Scientist: The site on this BH2119-like protein from Bacillaceae mixes aromatic rings and small nonpolar side chains with acids, lysines and amides. How can a minibinder cover the greasy parts without leaving buried polar groups unpaired?

The target is: MTMVTKIINKEAFKAIGVKWIGTFEQAAKGEIKSFHKGFLERKNEIKSAVNPENIIGLSYHINENGFTYYLALEVEDTTVIPEKMELITVSAYAFASTEYKGKAVQEAYTGLYAWIKQNGYSLKQSELEHLEEYPGSFNPLKDTPELKINIPILV

The starting binder is: MKKITVQELYEVLKKVIGLKEAYRLAPMYIDNETVLLSDIEKVMKIIFPENAEEIIEEVKKRL

In silico complex, binder last:
């Protein structure tokens, strides 16, 4: 259980992927894991992916009714969008970023939020709440948690 | 082991630290139906040291 946390700056980018909208109860019952498994079956349809081995998870519009979650691959060429997928434009952000491989994603988020506070950073008030990065072969139903977590901050 | 549902934890967080902050943390537990009291105590003391005692007491009322 080792976490490496640092500040990174990411330029705006485009991605193509699938959208889930649901409640926190639906997510807790496994809908996000099923959603991720479904995306693994379709990700090769995104022919324009610049890094198909880096699956991007984006959490938007967190509110009392739940949230919007995307699973996507970064693209530069947006001329072909597969059926029932959509284009996502992600703004430029500074992130507090951590790589994690361990038993519980909660450990990673706990450590990252603590690091942000301890180092005097403020969370950015933005539409994007979290940006996660998974290995392209990561199976959420079978594999031990492995991801990079990126939280927008003010710098 | 004493535990509560993730939904109950979110209700406590909304009460103590506000709706937006509570929902910002919601994805931390996205794959869990319940959370242990011991884990709540550890996490809240780290992230919300000023509010941790109040959060923990509210959780305990729902056990």
């Amino acid at each position: 259980m080792t976490m490496v946390t640092k500040i990174i700056n990411k330029e705006a980018f485009k991605a193509i992927g699938v959208k889930w909208i649901g409640t926190f109860e639906q997510a807790a019952k496994g809908e996000i894991k099923s959603f991720h498994k479904g995306f693994l079956e379709r990700k090769n349809e995104i022919k324009s992916a610049v890094n198909p081995e880096n699956i991007i998870g984006l959490s938007y519009h967190i509110n009392e009714n739940g949230f919007t979650y995307y699973l996507a691959l970064e693209v530069e060429d947006t001329t072909v969008i597969p059926e029932k997928m959509e284009l996502i434009t992600v703004s430029a952000y500074a992130f507090a970023s951590t790589e994690y491989k361990g038993k519980a994603v909660q450990e990673a988020y706990t450590g990252l939020y603590a690091w942000i506070k301890q180092n005097g950073y403020s969370l950015k008030q933005s539409e994007l709440e979290h940006l996660e990065e998974y290995p392209g072969s990561f199976n959420p139903l079978k594999d031990t948690p492995e991801l990079k977590i990126n939280i927008p901050i003010l710098v | 082991m004493k535990k509560i549902t993730v939904q109950e934890l979110y209700e406590v967080l909304k009460k103590v630290i506000g709706l937006k902050e509570a929902y910002r943390l919601a994805p931390m537990y996205i794959d869990n139906e319940t959370v242990l009291l011991s884990d709540i105590e550890k996490v809240m003391k780290i992230i919300f040291p000023e509010n941790a005692e109040e959060i923990i007491e509210e959780v305990k009322k729902r056990l």

Colleague: The structures and binding changes here are all computed, not measured. The binder's second helix lies across the site, with Y23 against target F24 and the loop around E64, R24 paired with target E129, and M28 on target Y109, T110 and Y113. Each variant is compared with the parent, the best design so far.

Scientist: What do the swaps E33K and I47W do?

Colleague: Predicted binding is reduced. In the parent, I47 rests on target Y113 and E33 grazes target A28 and K29. The variant has no reliable pose, so crowding by tryptophan or repulsion between lysines is only a guess.

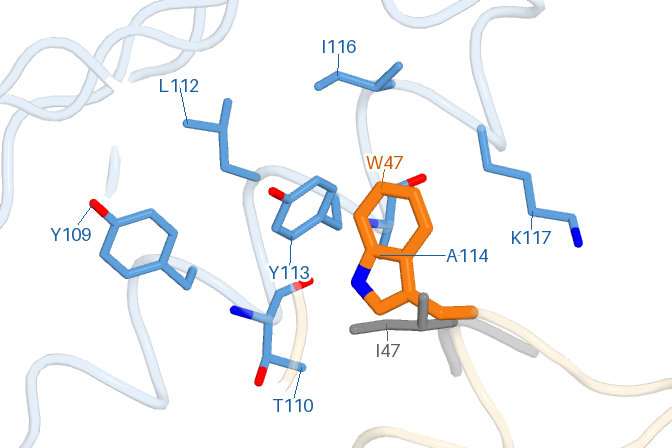
I47W laid onto the parent's pose near target Y113 and A114, with the old side chain gray, the new one orange and target residues blue. Dashes in these pictures mark polar contacts in a single prediction; the text follows the consensus of the predictions, so the two can differ.

Scientist: And R24G with I46Q?

Colleague: They reduce predicted binding, and the placement becomes uncertain. Glycine cannot reproduce the arginine's packing on target L123 or its salt bridge to E129, and glutamine puts a polar group where I46 meets target A114. Either could matter.

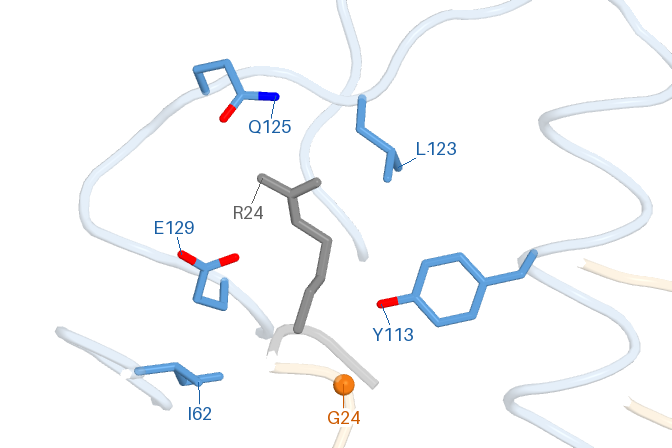
R24G laid onto the parent's pose, beside target L123 and E129.

Scientist: What about K20A, R24H and L25K?

Colleague: Predicted binding is reduced, with no dependable pose. K20 only brushes target Q125, but histidine is shorter than arginine and mostly neutral, and lysine brings charge to the leucine's spot on target Y113.

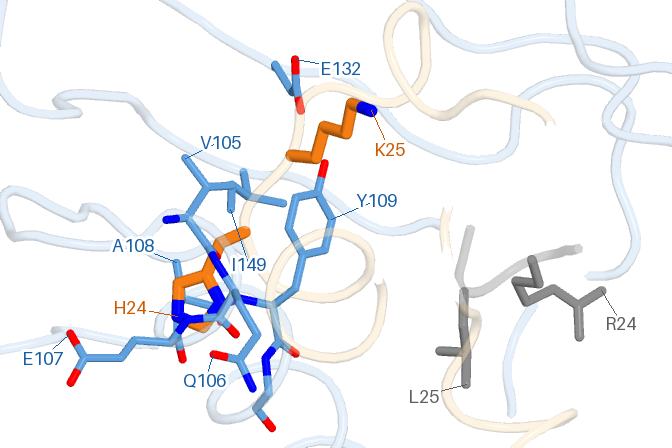
R24H and L25K laid onto the parent's pose, with target Q106, Y109 and T110.

Scientist: Suppose we take R24W and D31A.

Colleague: That reduces predicted binding too, leaving the pose unresolved. Tryptophan cannot form a salt bridge with target E129, and alanine trims the side chain lying against target K33. Their effects cannot be separated.

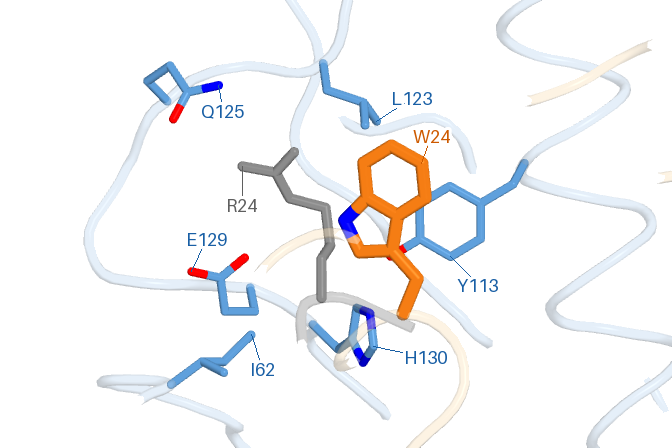
R24W among target Y113, L123 and E129.

Scientist: How do K20Q, Y23A and I30P fare?

Colleague: Predicted binding is reduced, and no convincing complex emerges. Alanine removes the ring that lies on target F24 and I62 through E64. Proline lacks a backbone NH, which may disrupt the backbone hydrogen bond between I30 and target A28.

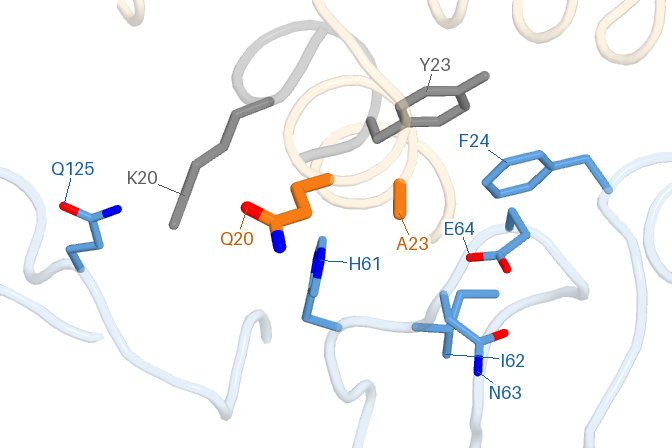
Y23A and K20Q near target F24, E64 and Q125.

Scientist: What happens with Y23S, Y29F and E54K?

Colleague: Predicted binding is greatly improved, and this variant becomes the parent. S23 gives up the tyrosine's broad packing and hydrogen-bonds to target H61 and E129, while binder Y10 takes over bonding to the backbone of target E64. R24 loses its salt bridge but gains packing on target Y113. F29 stays on target Q106 without the hydrogen bond, and position 54 has no lasting contact. A small hydroxyl may let the helix seat better, though serine's share is not isolated.

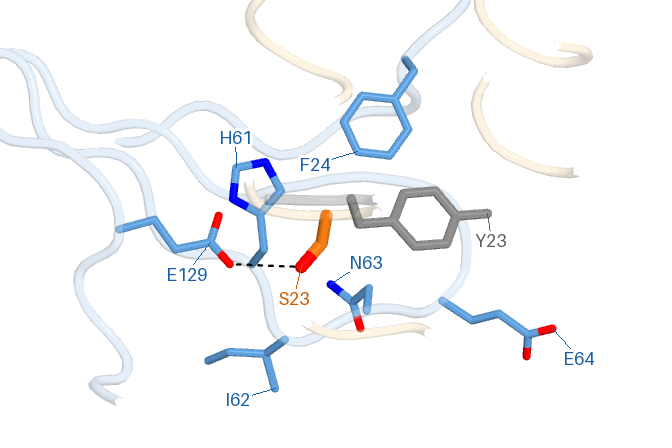
Y23S with target F24, H61, E64 and E129.

Scientist: From there, what of Q7M and I30V?

Colleague: They sharply reduce predicted binding. M7 packs on target F24 and E25, which glutamine only skims, but the shorter V30 keeps target A27 and loses A28. S23 also loses its bond to target E129 as R24 regains the salt bridge, apparently a poor trade.

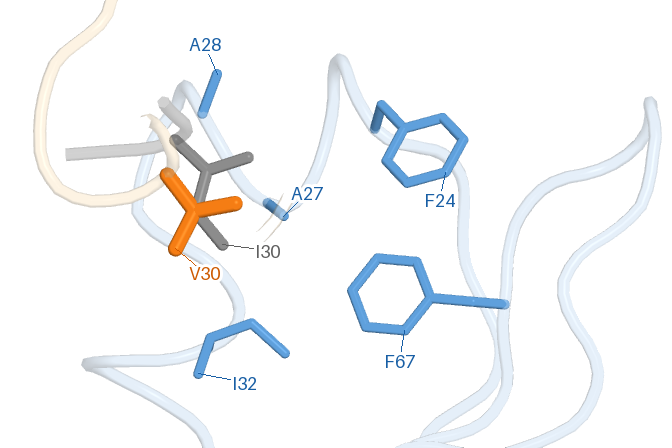
I30V beside target F24, A27 and A28.

Scientist: And V35I, D39N and F48D?

Colleague: Predicted binding is improved, so all three carry forward. D39 hardly reaches target Q106, whereas N39 hydrogen-bonds to it, and binder M28 adds a backbone bond there. An amide can both donate and accept, which plausibly suits glutamine. Positions 35 and 48 have no stable target contact either way, but could act through the fold.

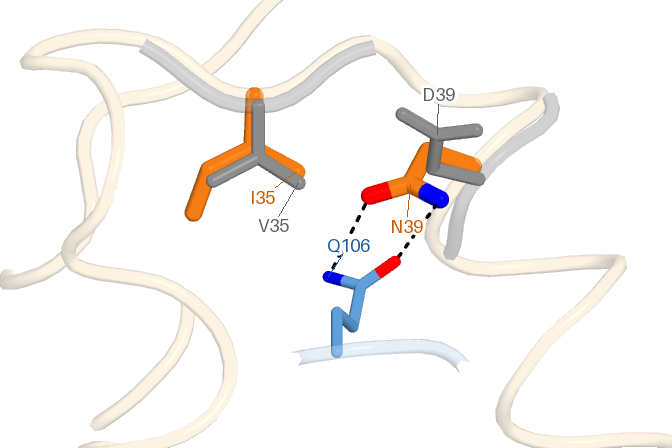
D39N and V35I, with target Q106.

Scientist: How about Y10F, S23T and N39E?

Colleague: Here predicted binding is much reduced. F10 stays on target F24 but, lacking a hydroxyl, loses the bond to the E64 backbone. T23 bonds to target H61 but no longer E129, and E39 lets go of target Q106. The combined loss of hydrogen bonds is a likely cause.

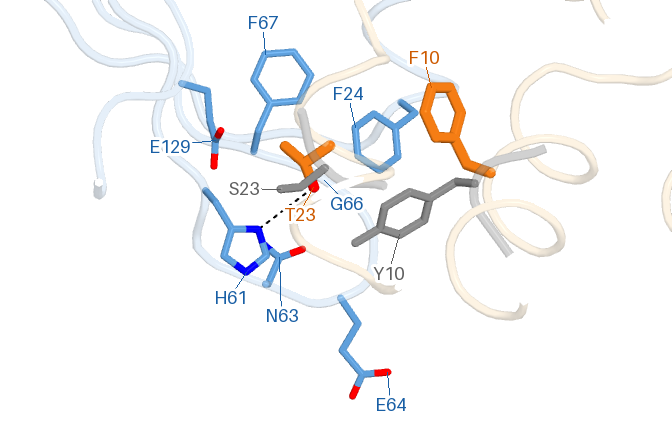
Y10F and S23T near target F24, H61, E64 and E129.

Scientist: What comes of K14W, L19I and E33Q?

Colleague: Predicted binding is reduced, although each adds packing. W14 settles on target F24 and E64, I19 on target H61, N63 and E64, and Q33 on target A28 as well as K29. Meanwhile Y10 loses its hydrogen bond, L25 leaves target Y113 and P27 leaves target F24. The new contacts seem to displace more useful ones.

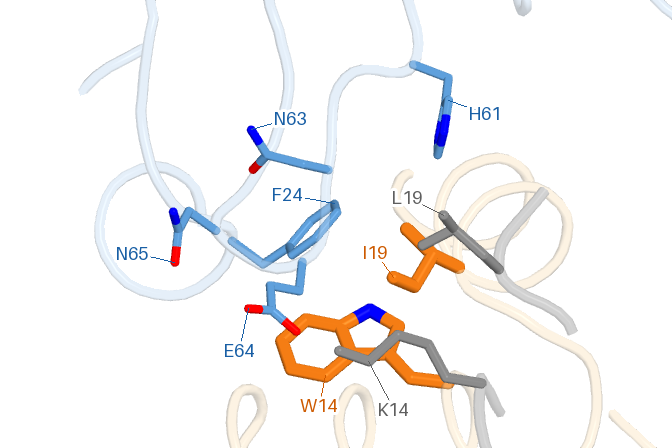
L19I and K14W beside target F24, H61 and E64.

Scientist: And L9F with L36P?

Colleague: The pair improves predicted binding and joins the parent. Neither position holds a contact with the target, before or after. Elsewhere V6 gains target A28, I30 gains target F24 and P49 gains target K117, while F29 leaves target Q106. The effect is presumably indirect, and the contacts don't reveal how it arises.

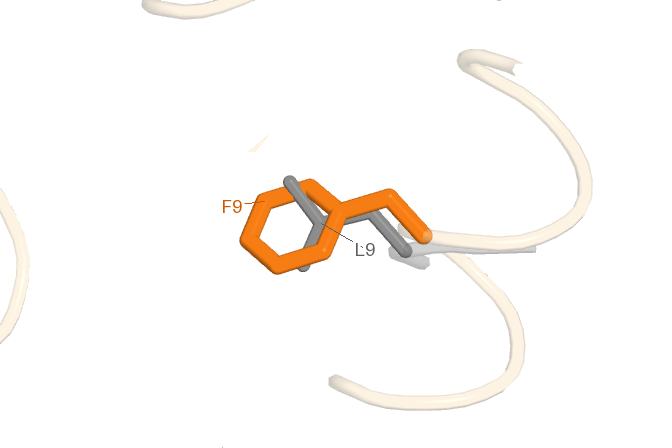
L9F, with no target residue close enough to draw.

Scientist: What do Y10D, V43N and I46Y give?

Colleague: Greatly reduced predicted binding, without a trustworthy pose. Aspartate replaces a ring lying on target F24, E64 and N65, and may be repelled by that glutamate. The other swaps put polar groups where V43 and I46 meet target Q106 and T110.

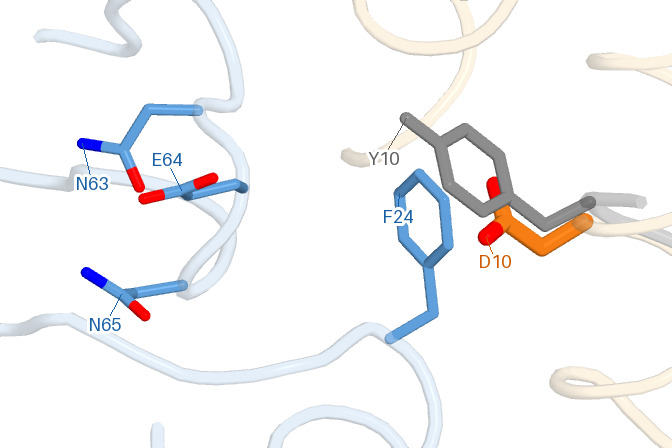
Y10D near target F24, E64 and N65.

Scientist: What about L25G and N32Q?

Colleague: Predicted binding is steeply reduced, and the binder finds no clear placement. N32 makes only glancing contact with target A28, so I suspect the glycine, which removes the side chain on target Y113 and can loosen a helix.

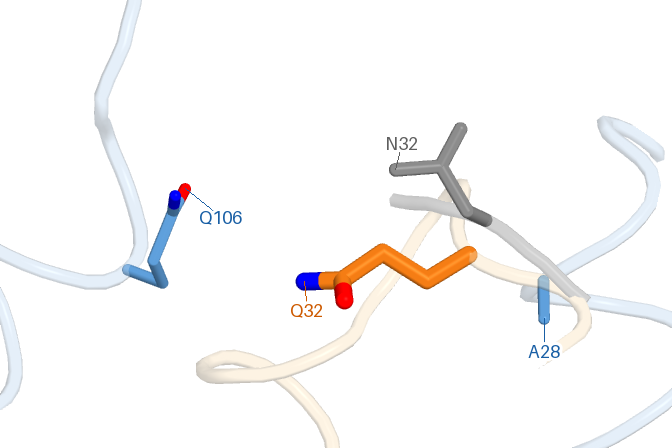
N32Q with target A28 and Q106.

Scientist: Suppose the swaps are I30D, N32I and N39T.

Colleague: They reduce predicted binding heavily. D30 abandons the isoleucine's nonpolar patch of target F24, A27 and A28 for target I32. The loop appears to shift, with the binder's new I32 bonding backbone to backbone with target A28. T39 scarcely reaches target Q106, and Y10 loses target E64.

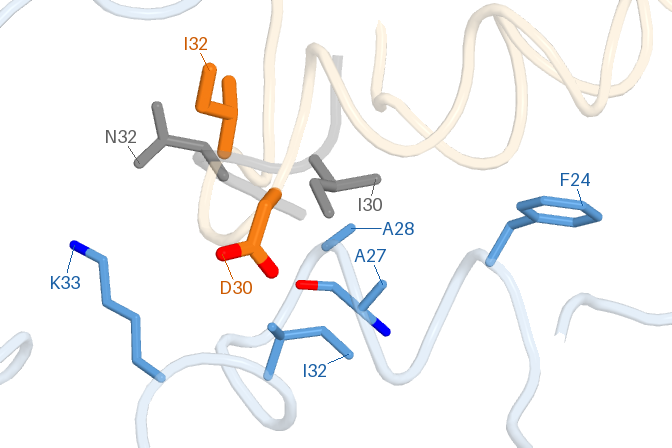
I30D and N32I near target F24, A27, A28 and I32.

Scientist: What if S23Y and N39D restore the original residues, along with V43I?

Colleague: Predicted binding is reduced by a wide margin. Y23 packs on target F24, I62, F67 and E129 but lacks the serine's hydrogen bonds, and Y10 comes off target E64 and N65. D39 loses target Q106, which I43 touches just as valine does. This fits the idea that serine and asparagine contribute to the earlier gains.

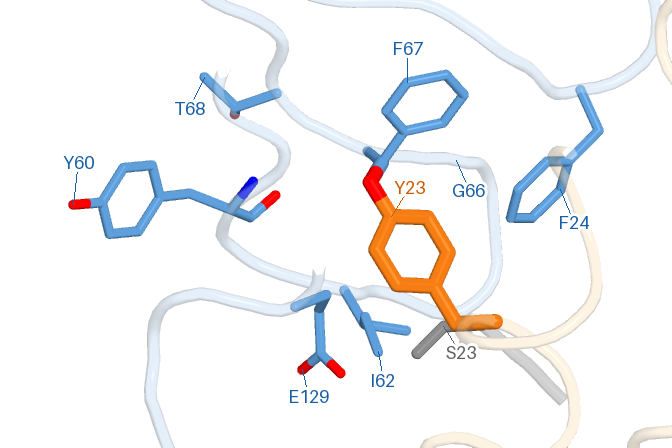
S23Y among target F24, I62, F67 and E129.

Scientist: And S23D, P27I and I30F?

Colleague: Predicted binding is strongly reduced. D23 keeps its bond to target H61 but not to E129, a fellow acid. I27 extends the proline's packing to target S59, F67 and E129, while F30 trades its packing on target F24, A27 and A28 for I32. R24 regains its salt bridge but loses a backbone bond to target H130, and L25 leaves target Y113. The extra bulk may unseat the helix.

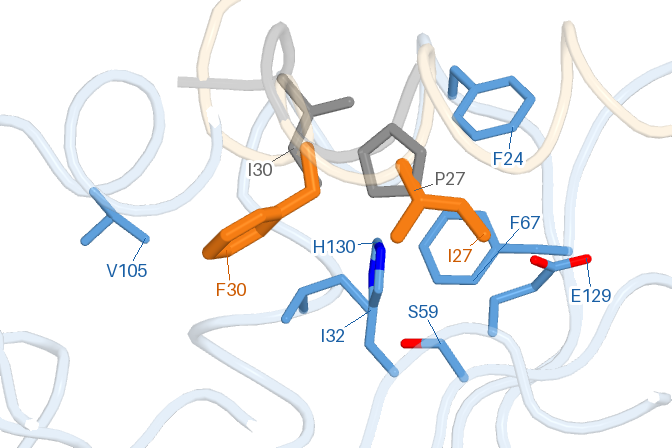
P27I and I30F with target F24, I32, F67 and H130.

Scientist: Which design comes out best overall?

Colleague: The one carrying L9F, Y23S, Y29F, V35I, L36P, D39N, F48D and E54K. Its modelled interface is confident, and predicted binding is greatly improved over the start.

Its sequence is: MKKITVQEFYEVLKKVIGLKEASRLAPMFIDNETIPLSNIEKVMKIIDPENAEKIIEEVKKRL

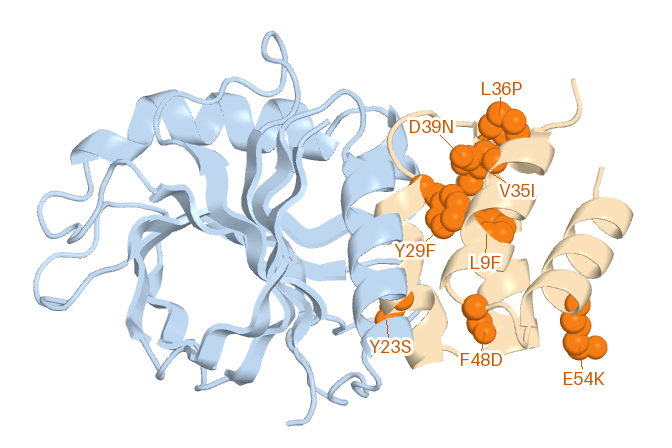
The final complex, with the target pale blue, the binder pale orange and side chains that differ from the start as orange spheres.

Scientist: So what does this target want from a binder?

Colleague: Since the swaps come in groups, each preference is an inference. The predictions favor nonpolar cover on two patches: binder V6, Y10, P27 and I30 around target F24, and binder L25, M28, I46 and I47 across target T110 and Y113. They also favor well-placed polar partners: tyrosine at binder position 10 for the target's E64 backbone, a small serine at 23 for target H61 and E129, and asparagine at 39 for target Q106.

Arginine at 24 is worth keeping, apparently more for its packing than its salt bridge, as binder K20 pairs with target E129 in the final model. The predictions argue against acids at binder positions 10, 23, 30 and 39, glycine in the second helix, resizing I30, and added bulk that gains packing at the cost of those hydrogen bonds.